# Nanobody mutations against a Reichenbachiella plasmid stabilization protein

Target, a plasmid stabilization protein from Reichenbachiella: MAYAVEITKAAEEDIRDAYLFYTEQNNGLGHAFEVRLQQAIDSIHTFPFKSQTRFEQTRIIYLKKFPYGVHFRIDKSNSTILIVAVFHTSRDSDLWTTR

Starting nanobody (each chain numbered sequentially): EVQLVESGGGLVQPGGSLRLSCAASGRTSILEAMAWFRQAPGQEREFVAGIIIKRNLILYADSVRGRFTNSRDNSKNTLYLQMNSLRAEDTAVYYCAAPKEAFIMGLKDADAWDYWGQGTLVTVSS

Predicted structure:
């Protein structure tokens, strides 16, 4: 059965901040970022267990063309994938202290 | 064109539950997302919950997160909103919506949604 994909409030704010950052540089970059984010979320939905855990139960899938990773956890008992962060790759370790 | 019809509204006491349904018909092959919005008197329409269908990606407004569950029956093109632990501030007309195109950043803006139902009234009062 397919997993439901949910996004935490903190991850939604991460996405908004990244989107605004790219849109301020160029209207097309914000759109391109969102397209690549949607593709990464598709990959998570299709192959949720393909990525290995990085820290405790958290996994990362990286966007193509943008230096961002989608950090997520899988709840098998509820068939739910929870996106907990969308961080610039320089911030991959921040999950330890903030999410 | 896509037509949306809401049902399931009614009067309920605080702490109670209701389940809303939104049946989609017409050119449903173009549906990429569906959402629930609500509108209290004198207020703008407020995003409640949404789904990007292909990704089964579900988003909630902060005010309902943990209390409402958004789900969809793909075989019937029907969106459901299970509303638990209802509060007086949940009183509103609830609308189902669908867009021509769905992006994560646009899901919470009413202006991003093109097709709307007629609405179903939910009243929460003691």

All structures and binding effects here were predicted by computer, not measured.

## Step 1: I104T

The predicted effect of I104T on binding was strongly detrimental, and the starting nanobody remained the baseline, the best design so far. Ile104 in CDR3 had rested against target Leu37 and Gln38, with its backbone hydrogen-bonded to Glu34. The variant could not be placed reliably on the target. Threonine is smaller and more polar, so it probably covered this helical surface poorly.

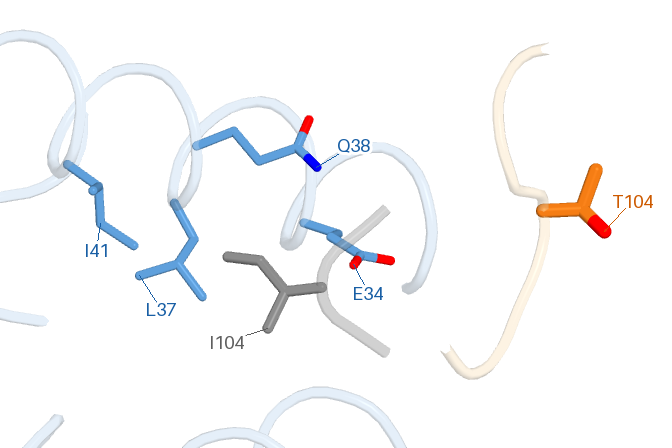
I104T overlaid on the baseline pose, with the old side chain gray, the new one orange, and target Glu34, Leu37, Gln38 and Ile41 blue. These views use one predicted model apiece and draw its polar contacts as dashes; the text counts only contacts that most of the models share.

## Step 2: K54Y

The modelled interaction between the target and the K54Y variant suffered badly, and the mutation was dropped. Lys54 in CDR2 had only grazed target His45, yet tyrosine left no dependable binding pose. So faint a contact did not explain the loss.

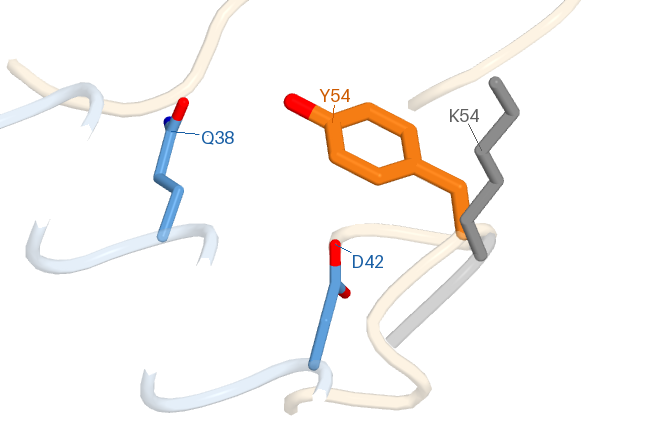
K54Y overlaid on the baseline pose, near target Gln38 and Asp42.

## Step 3: R55I

R55I was flagged as probably much tighter than the baseline in the prediction, and was carried forward. Arg55 in CDR2 had lain against target Gln38 and Asp42, forming a hydrogen bond to the Gln38 backbone and a salt bridge with Asp42. Isoleucine gave up those polar bonds but stayed against both residues and also reached Ile41.

Elsewhere, binder Ile104 gained packing with Glu34, while Met105 lost its packing there and Leu57 lost contact with target Ile7. A compact hydrophobic group beside Ile41 was apparently worth more than the salt bridge, which must compete with water.

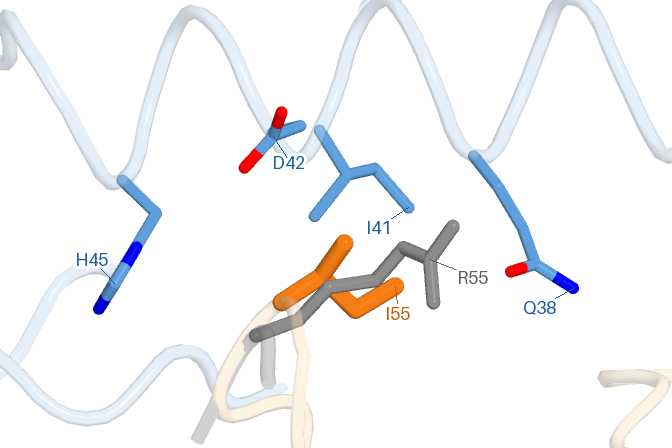
R55I beside target Gln38, Ile41, Asp42 and His45.

## Step 4: N56G

Binding was evaluated for N56G, which hurt it severely in the model and was not kept. Asn56 in CDR2 had leaned on target His45, hydrogen-bonded to the Tyr3 backbone and paired backbone to backbone with Val5. The glycine variant had no trustworthy pose. Glycine can still make backbone bonds, so the missing side chain or a more flexible loop was the likelier cause.

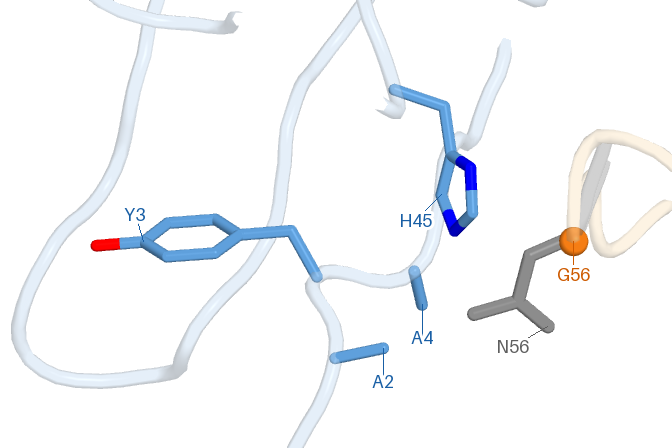
N56G overlaid on the baseline pose, near target Ala2, Tyr3, Ala4 and His45.

## Step 5: K54S and A102I

The computed effect of K54S with A102I was very unfavorable, and the baseline stood. Ser54, like the lysine before it, only brushed target Asp42 and His45. In CDR3, the backbone of Ala102 had hydrogen-bonded to target Gln38, but Ile102 hardly reached that residue. Binder Ile55 also lost its packing with Gln38, and Ile104 with Leu37. The bulkier residue at 102 may have displaced the loop, though either mutation could have been responsible.

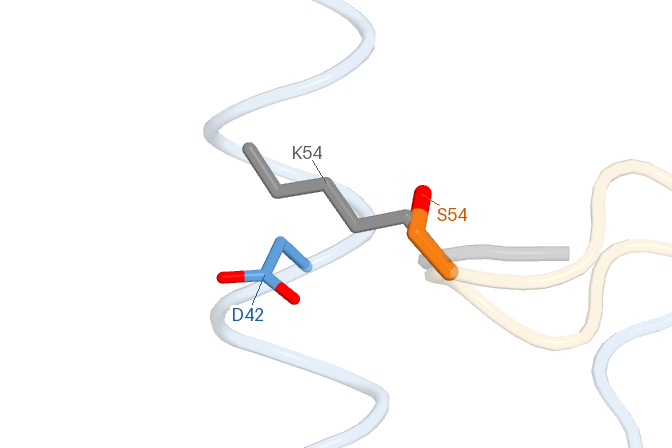
K54S beside target Asp42.

## Step 6: I52P and I55M

The predicted interaction with the I52P, I55M variant suffered heavily, and both mutations were discarded. Ile52 in CDR2 had only skimmed target Gln38, whereas Ile55 had covered Gln38, Ile41 and Asp42. No reliable pose emerged. Proline may have distorted CDR2, or flexible methionine may have fitted less well, and the two effects could not be separated.

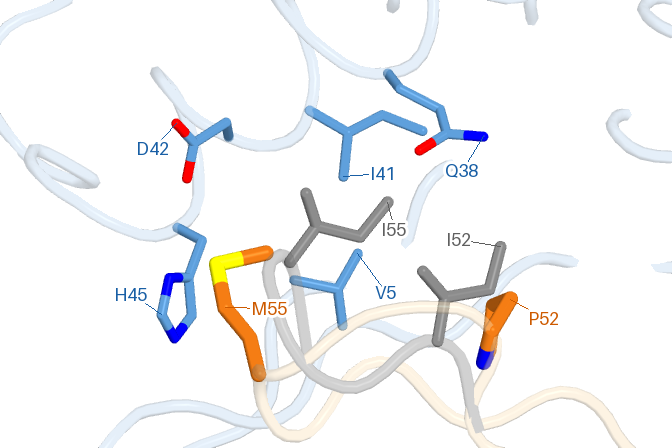
I55M and I52P overlaid on the baseline pose, near target Val5, Gln38, Ile41, Asp42 and His45.

## Step 7: K54V

K54V was flagged as probably far looser than the baseline in the model, and was rejected. Lys54 had made only glancing contact with target Asp42 and His45, but the valine variant could not be positioned with confidence. As with tyrosine, the contacts offered no clear explanation.

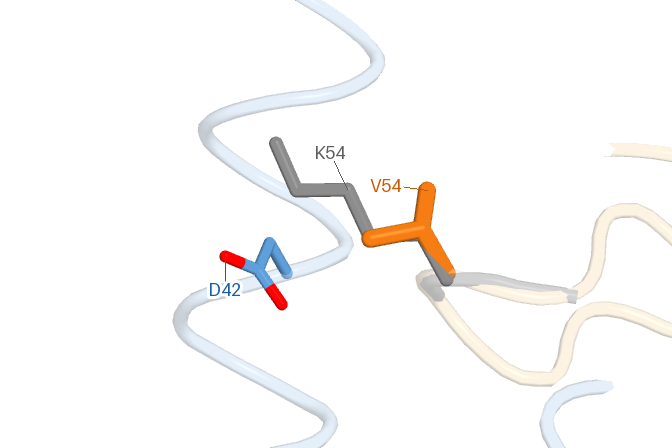
K54V overlaid on the baseline pose, near target Asp42.

## Step 8: I104V and M105F

Binding was evaluated for I104V with M105F, which greatly weakened it in the prediction, so neither was kept. Val104 retained the packing and backbone bond with target Glu34, but exchanged Leu37 and Gln38 for Ile15. Its CDR3 neighbor Met105 had spanned target Ile15, Arg16 and Tyr19, of which Phe105 held only Tyr19. Binder Leu57 regained target Ile7.

The shorter side chain at 104 may have left the helix undercovered, as proposed for threonine, but the rigid ring at 105 could also have contributed.

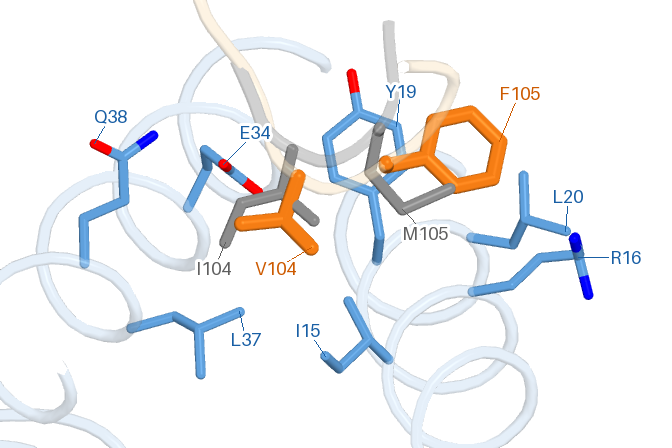
I104V and M105F among target Ile15, Arg16, Tyr19, Leu20, Glu34, Leu37 and Gln38.

## Step 9: I52Y and I58E

The predicted effect of I52Y with I58E was sharply negative, leaving the baseline unchanged. Ile52 had been marginal at target Gln38, while Ile58 in CDR2 had paired its backbone with Val5. The variant gave no credible pose. Tyrosine added bulk and glutamate added negative charge near an acidic stretch of the target, and either might have unsettled the strand pairing.

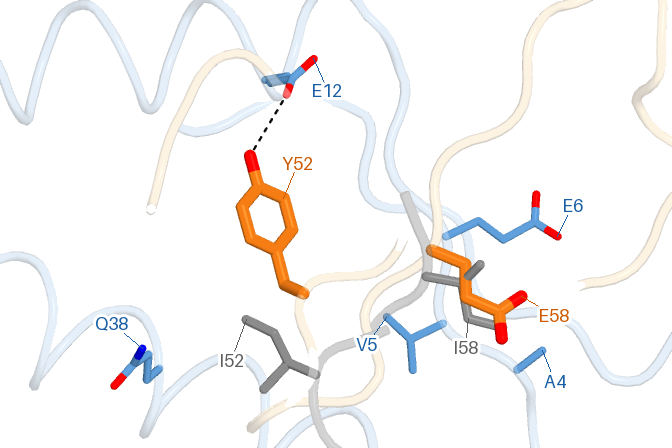
I58E and I52Y near target Ala4, Val5, Glu6, Glu12 and Gln38.

## Step 10: M105L

The modelled interaction with the M105L variant was essentially unaffected, and methionine was retained. Leucine lay against target Ile15, Arg16 and Tyr19, just as methionine had. An aliphatic side chain of similar size seemed to serve equally well.

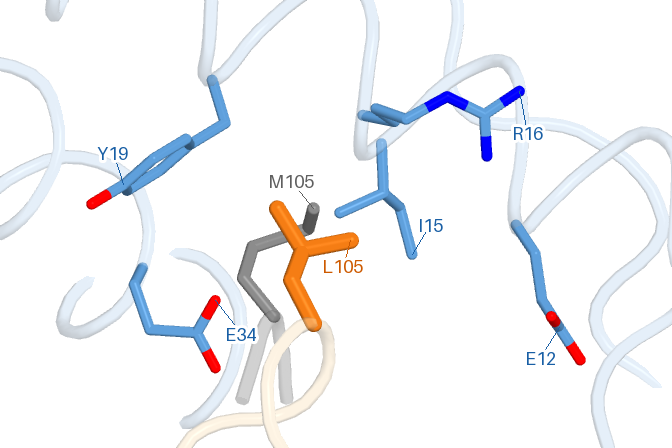
M105L beside target Glu12, Ile15, Arg16, Tyr19 and Glu34.

## Step 11: K54N

K54N was flagged as probably much looser than the baseline in the prediction, and was set aside. Asparagine gave no dependable pose, although Lys54 had scarcely met target Asp42 and His45. Aromatic, aliphatic and polar replacements had now all fared poorly. Each removed a positive charge, so longer-range attraction to Asp42 was one possible reason, and a role in shaping CDR2 was another.

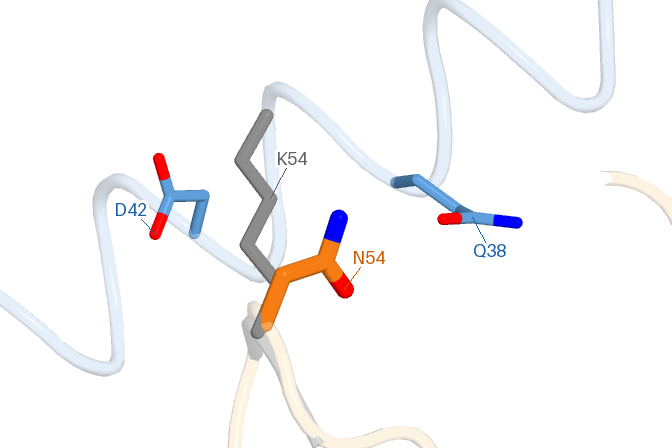
K54N overlaid on the baseline pose, near target Gln38 and Asp42.

## Step 12: L31I and P99A

Binding was evaluated for L31I with P99A, which helped it in the model, and both joined R55I in the baseline. Neither position 31 in CDR1 nor 99 in CDR3 had steady contact with the target, before or after. Any benefit was presumably indirect, perhaps through loop shape, and could not be assigned to one mutation.

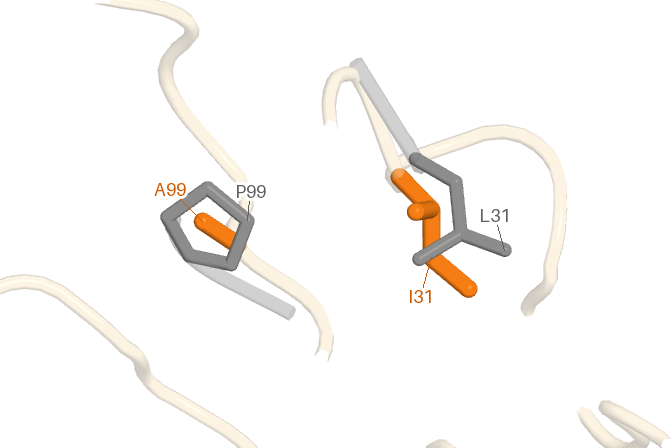
L31I and P99A, with no target residue close enough to be drawn.

## Step 13: N56D

The computed effect of N56D on binding was neutral, so asparagine stayed. Aspartate lost the hydrogen bond to the target Tyr3 backbone, but kept the Val5 pairing and His45 contact and added packing with Ala4. Set beside the glycine result, this suggested that a side chain of about this shape mattered more than the Tyr3 bond.

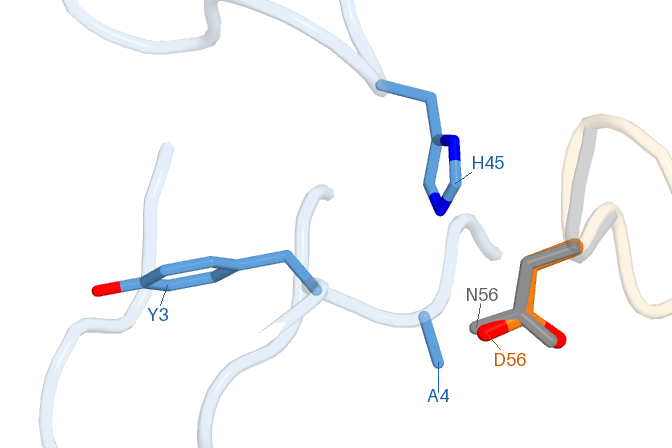
N56D beside target Tyr3, Ala4 and His45.

## Step 14: M105A

The predicted interaction with the M105A variant was largely unchanged, and the mutation was not adopted. Alanine kept contact with target Tyr19, lost Ile15 and Arg16, and made a backbone hydrogen bond to Glu34. Binder Ile104 shifted its packing from Glu34 to Ile15, and Leu57 reached target Ile41. These adjustments may have compensated, and a long side chain at 105 appeared dispensable.

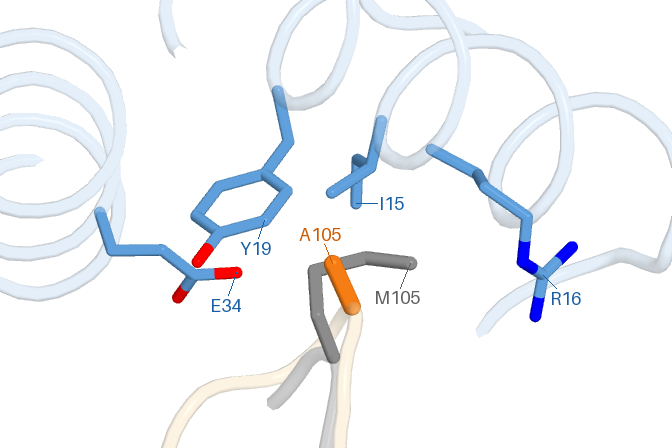
M105A beside target Ile15, Arg16, Tyr19 and Glu34.

## Step 15: F103Y and A112S

F103Y with A112S was flagged as probably indistinguishable from the baseline in predicted binding, and was not carried forward. Phe103 in CDR3 had sat against target Tyr19, His31 and Glu34, and tyrosine kept all but Tyr19. Position 112, also in CDR3, made no lasting target contact as either residue. The added hydroxyl groups brought no evident net advantage.

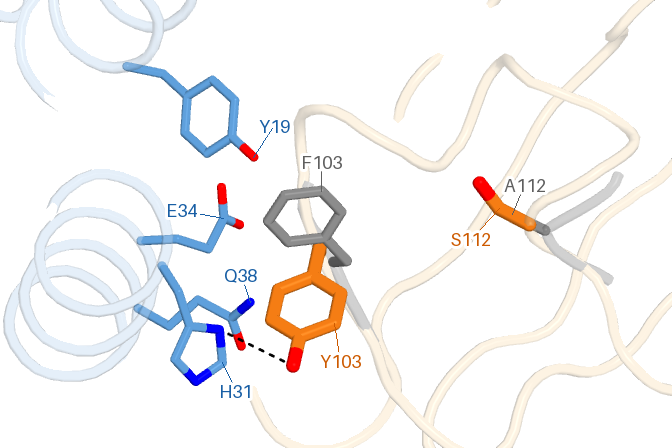
F103Y and A112S, shown with target Tyr19, His31, Glu34 and Gln38.

## Step 16: N56Y and I58P

Binding was evaluated for N56Y with I58P, which hurt it greatly in the prediction, and both were dropped. Tyr56 still met target His45 but lost the bonds to Tyr3 and Val5. Pro58 lost the Val5 backbone pairing and only brushed Val5 and Ile7. Binder Leu57 also came away from Val5, and framework Arg65 lost its hydrogen bond to the Ile7 backbone.

Proline has no backbone NH to donate, which would be consistent with this peeling away from the target strand, but the bulky tyrosine may have shared the blame.

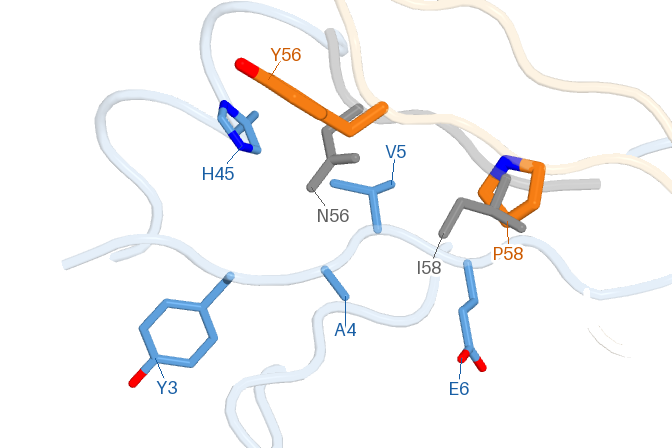
N56Y and I58P beside target Tyr3, Ala4, Val5, Glu6 and His45.

## Step 17: I52L and M105I

The modelled effect of I52L with M105I was neutral, and the baseline was retained. Leu52 remained at the fringe of target Gln38. Ile105 preserved the contacts with target Ile15, Arg16 and Tyr19 and added a backbone hydrogen bond to Glu34. Conservative aliphatic swaps appeared to be tolerated at both positions.

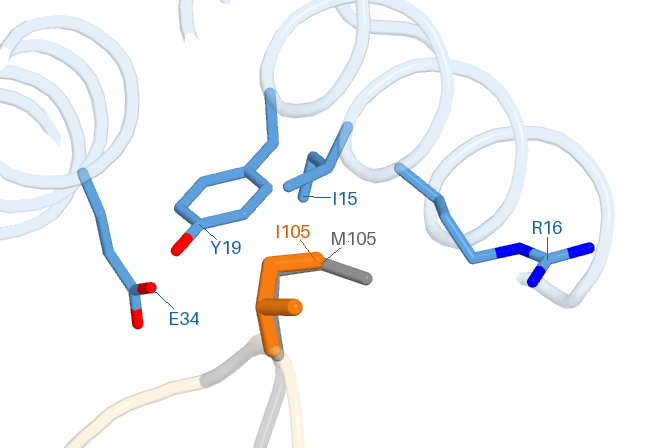
M105I beside target Ile15, Arg16, Tyr19 and Glu34.

## Step 18: I55P and F103Y

The predicted interaction with the I55P, F103Y variant suffered, and neither mutation was kept. Pro55 held target Ile41 and Asp42 but traded Gln38 for His45. Tyr103 kept His31 and lost Tyr19 and Glu34. Packing with Glu34 also passed from binder Ile104 to Met105. Because F103Y had been tolerated alongside A112S, proline was the likelier cause, though it was never tested alone.

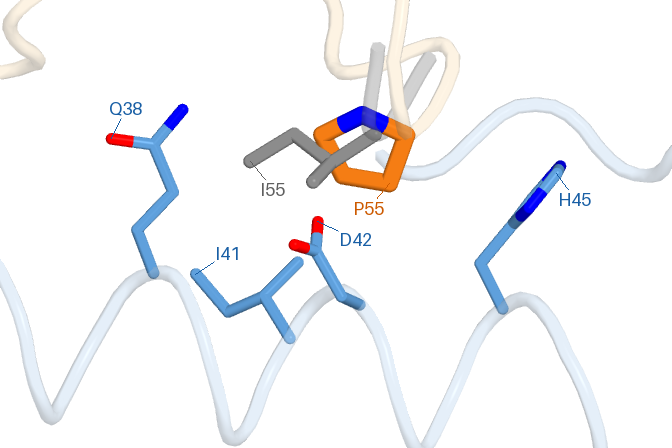
I55P beside target Gln38, Ile41, Asp42 and His45.

## Final design

The best design carried L31I, R55I and P99A. Its interface was modelled with confidence, and it was predicted to bind far better than the starting nanobody.

Final sequence: EVQLVESGGGLVQPGGSLRLSCAASGRTSIIEAMAWFRQAPGQEREFVAGIIIKINLILYADSVRGRFTNSRDNSKNTLYLQMNSLRAEDTAVYYCAAAKEAFIMGLKDADAWDYWGQGTLVTVSS

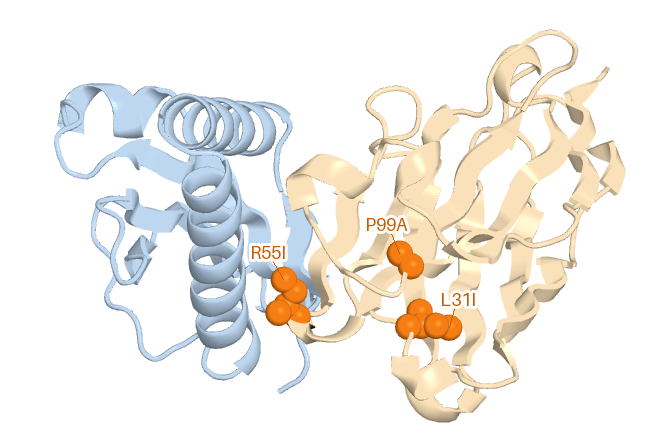
The whole final complex, with the target pale blue, the binder pale orange and the side chains changed from the start as orange spheres.

## What the predictions favored

In CDR2, the predictions favored isoleucine over arginine at 55, against target Gln38, Ile41 and Asp42. They also favored an intact pairing with the target strand: asparagine or aspartate at 56, the backbones of 56 and 58 bonded to Val5, and Leu57 against Val5 and Ile7. Lys54 was best left alone despite its slight contact.

In CDR3, they favored isoleucine at 104 against target Glu34, Leu37 and Gln38, with Ala102 bonded through its backbone to Gln38. Position 103 accepted phenylalanine or tyrosine near His31, and 105 accepted methionine, leucine, isoleucine or alanine near Tyr19. Away from the interface, Ile31 and Ala99 were favored as a pair. The final model also held salt bridges from binder Asp62 to target Lys9 and from binder Arg65 and Lys108 to target Glu12, though these positions were never varied.

The predictions argued against replacing Lys54, and against glycine at 56 or threonine at 104. Proline at 52, 55 or 58, tyrosine at 52 or 56, methionine at 55, glutamate at 58, isoleucine at 102, valine at 104 and phenylalanine at 105 also warranted caution, although each was seen only alongside another mutation.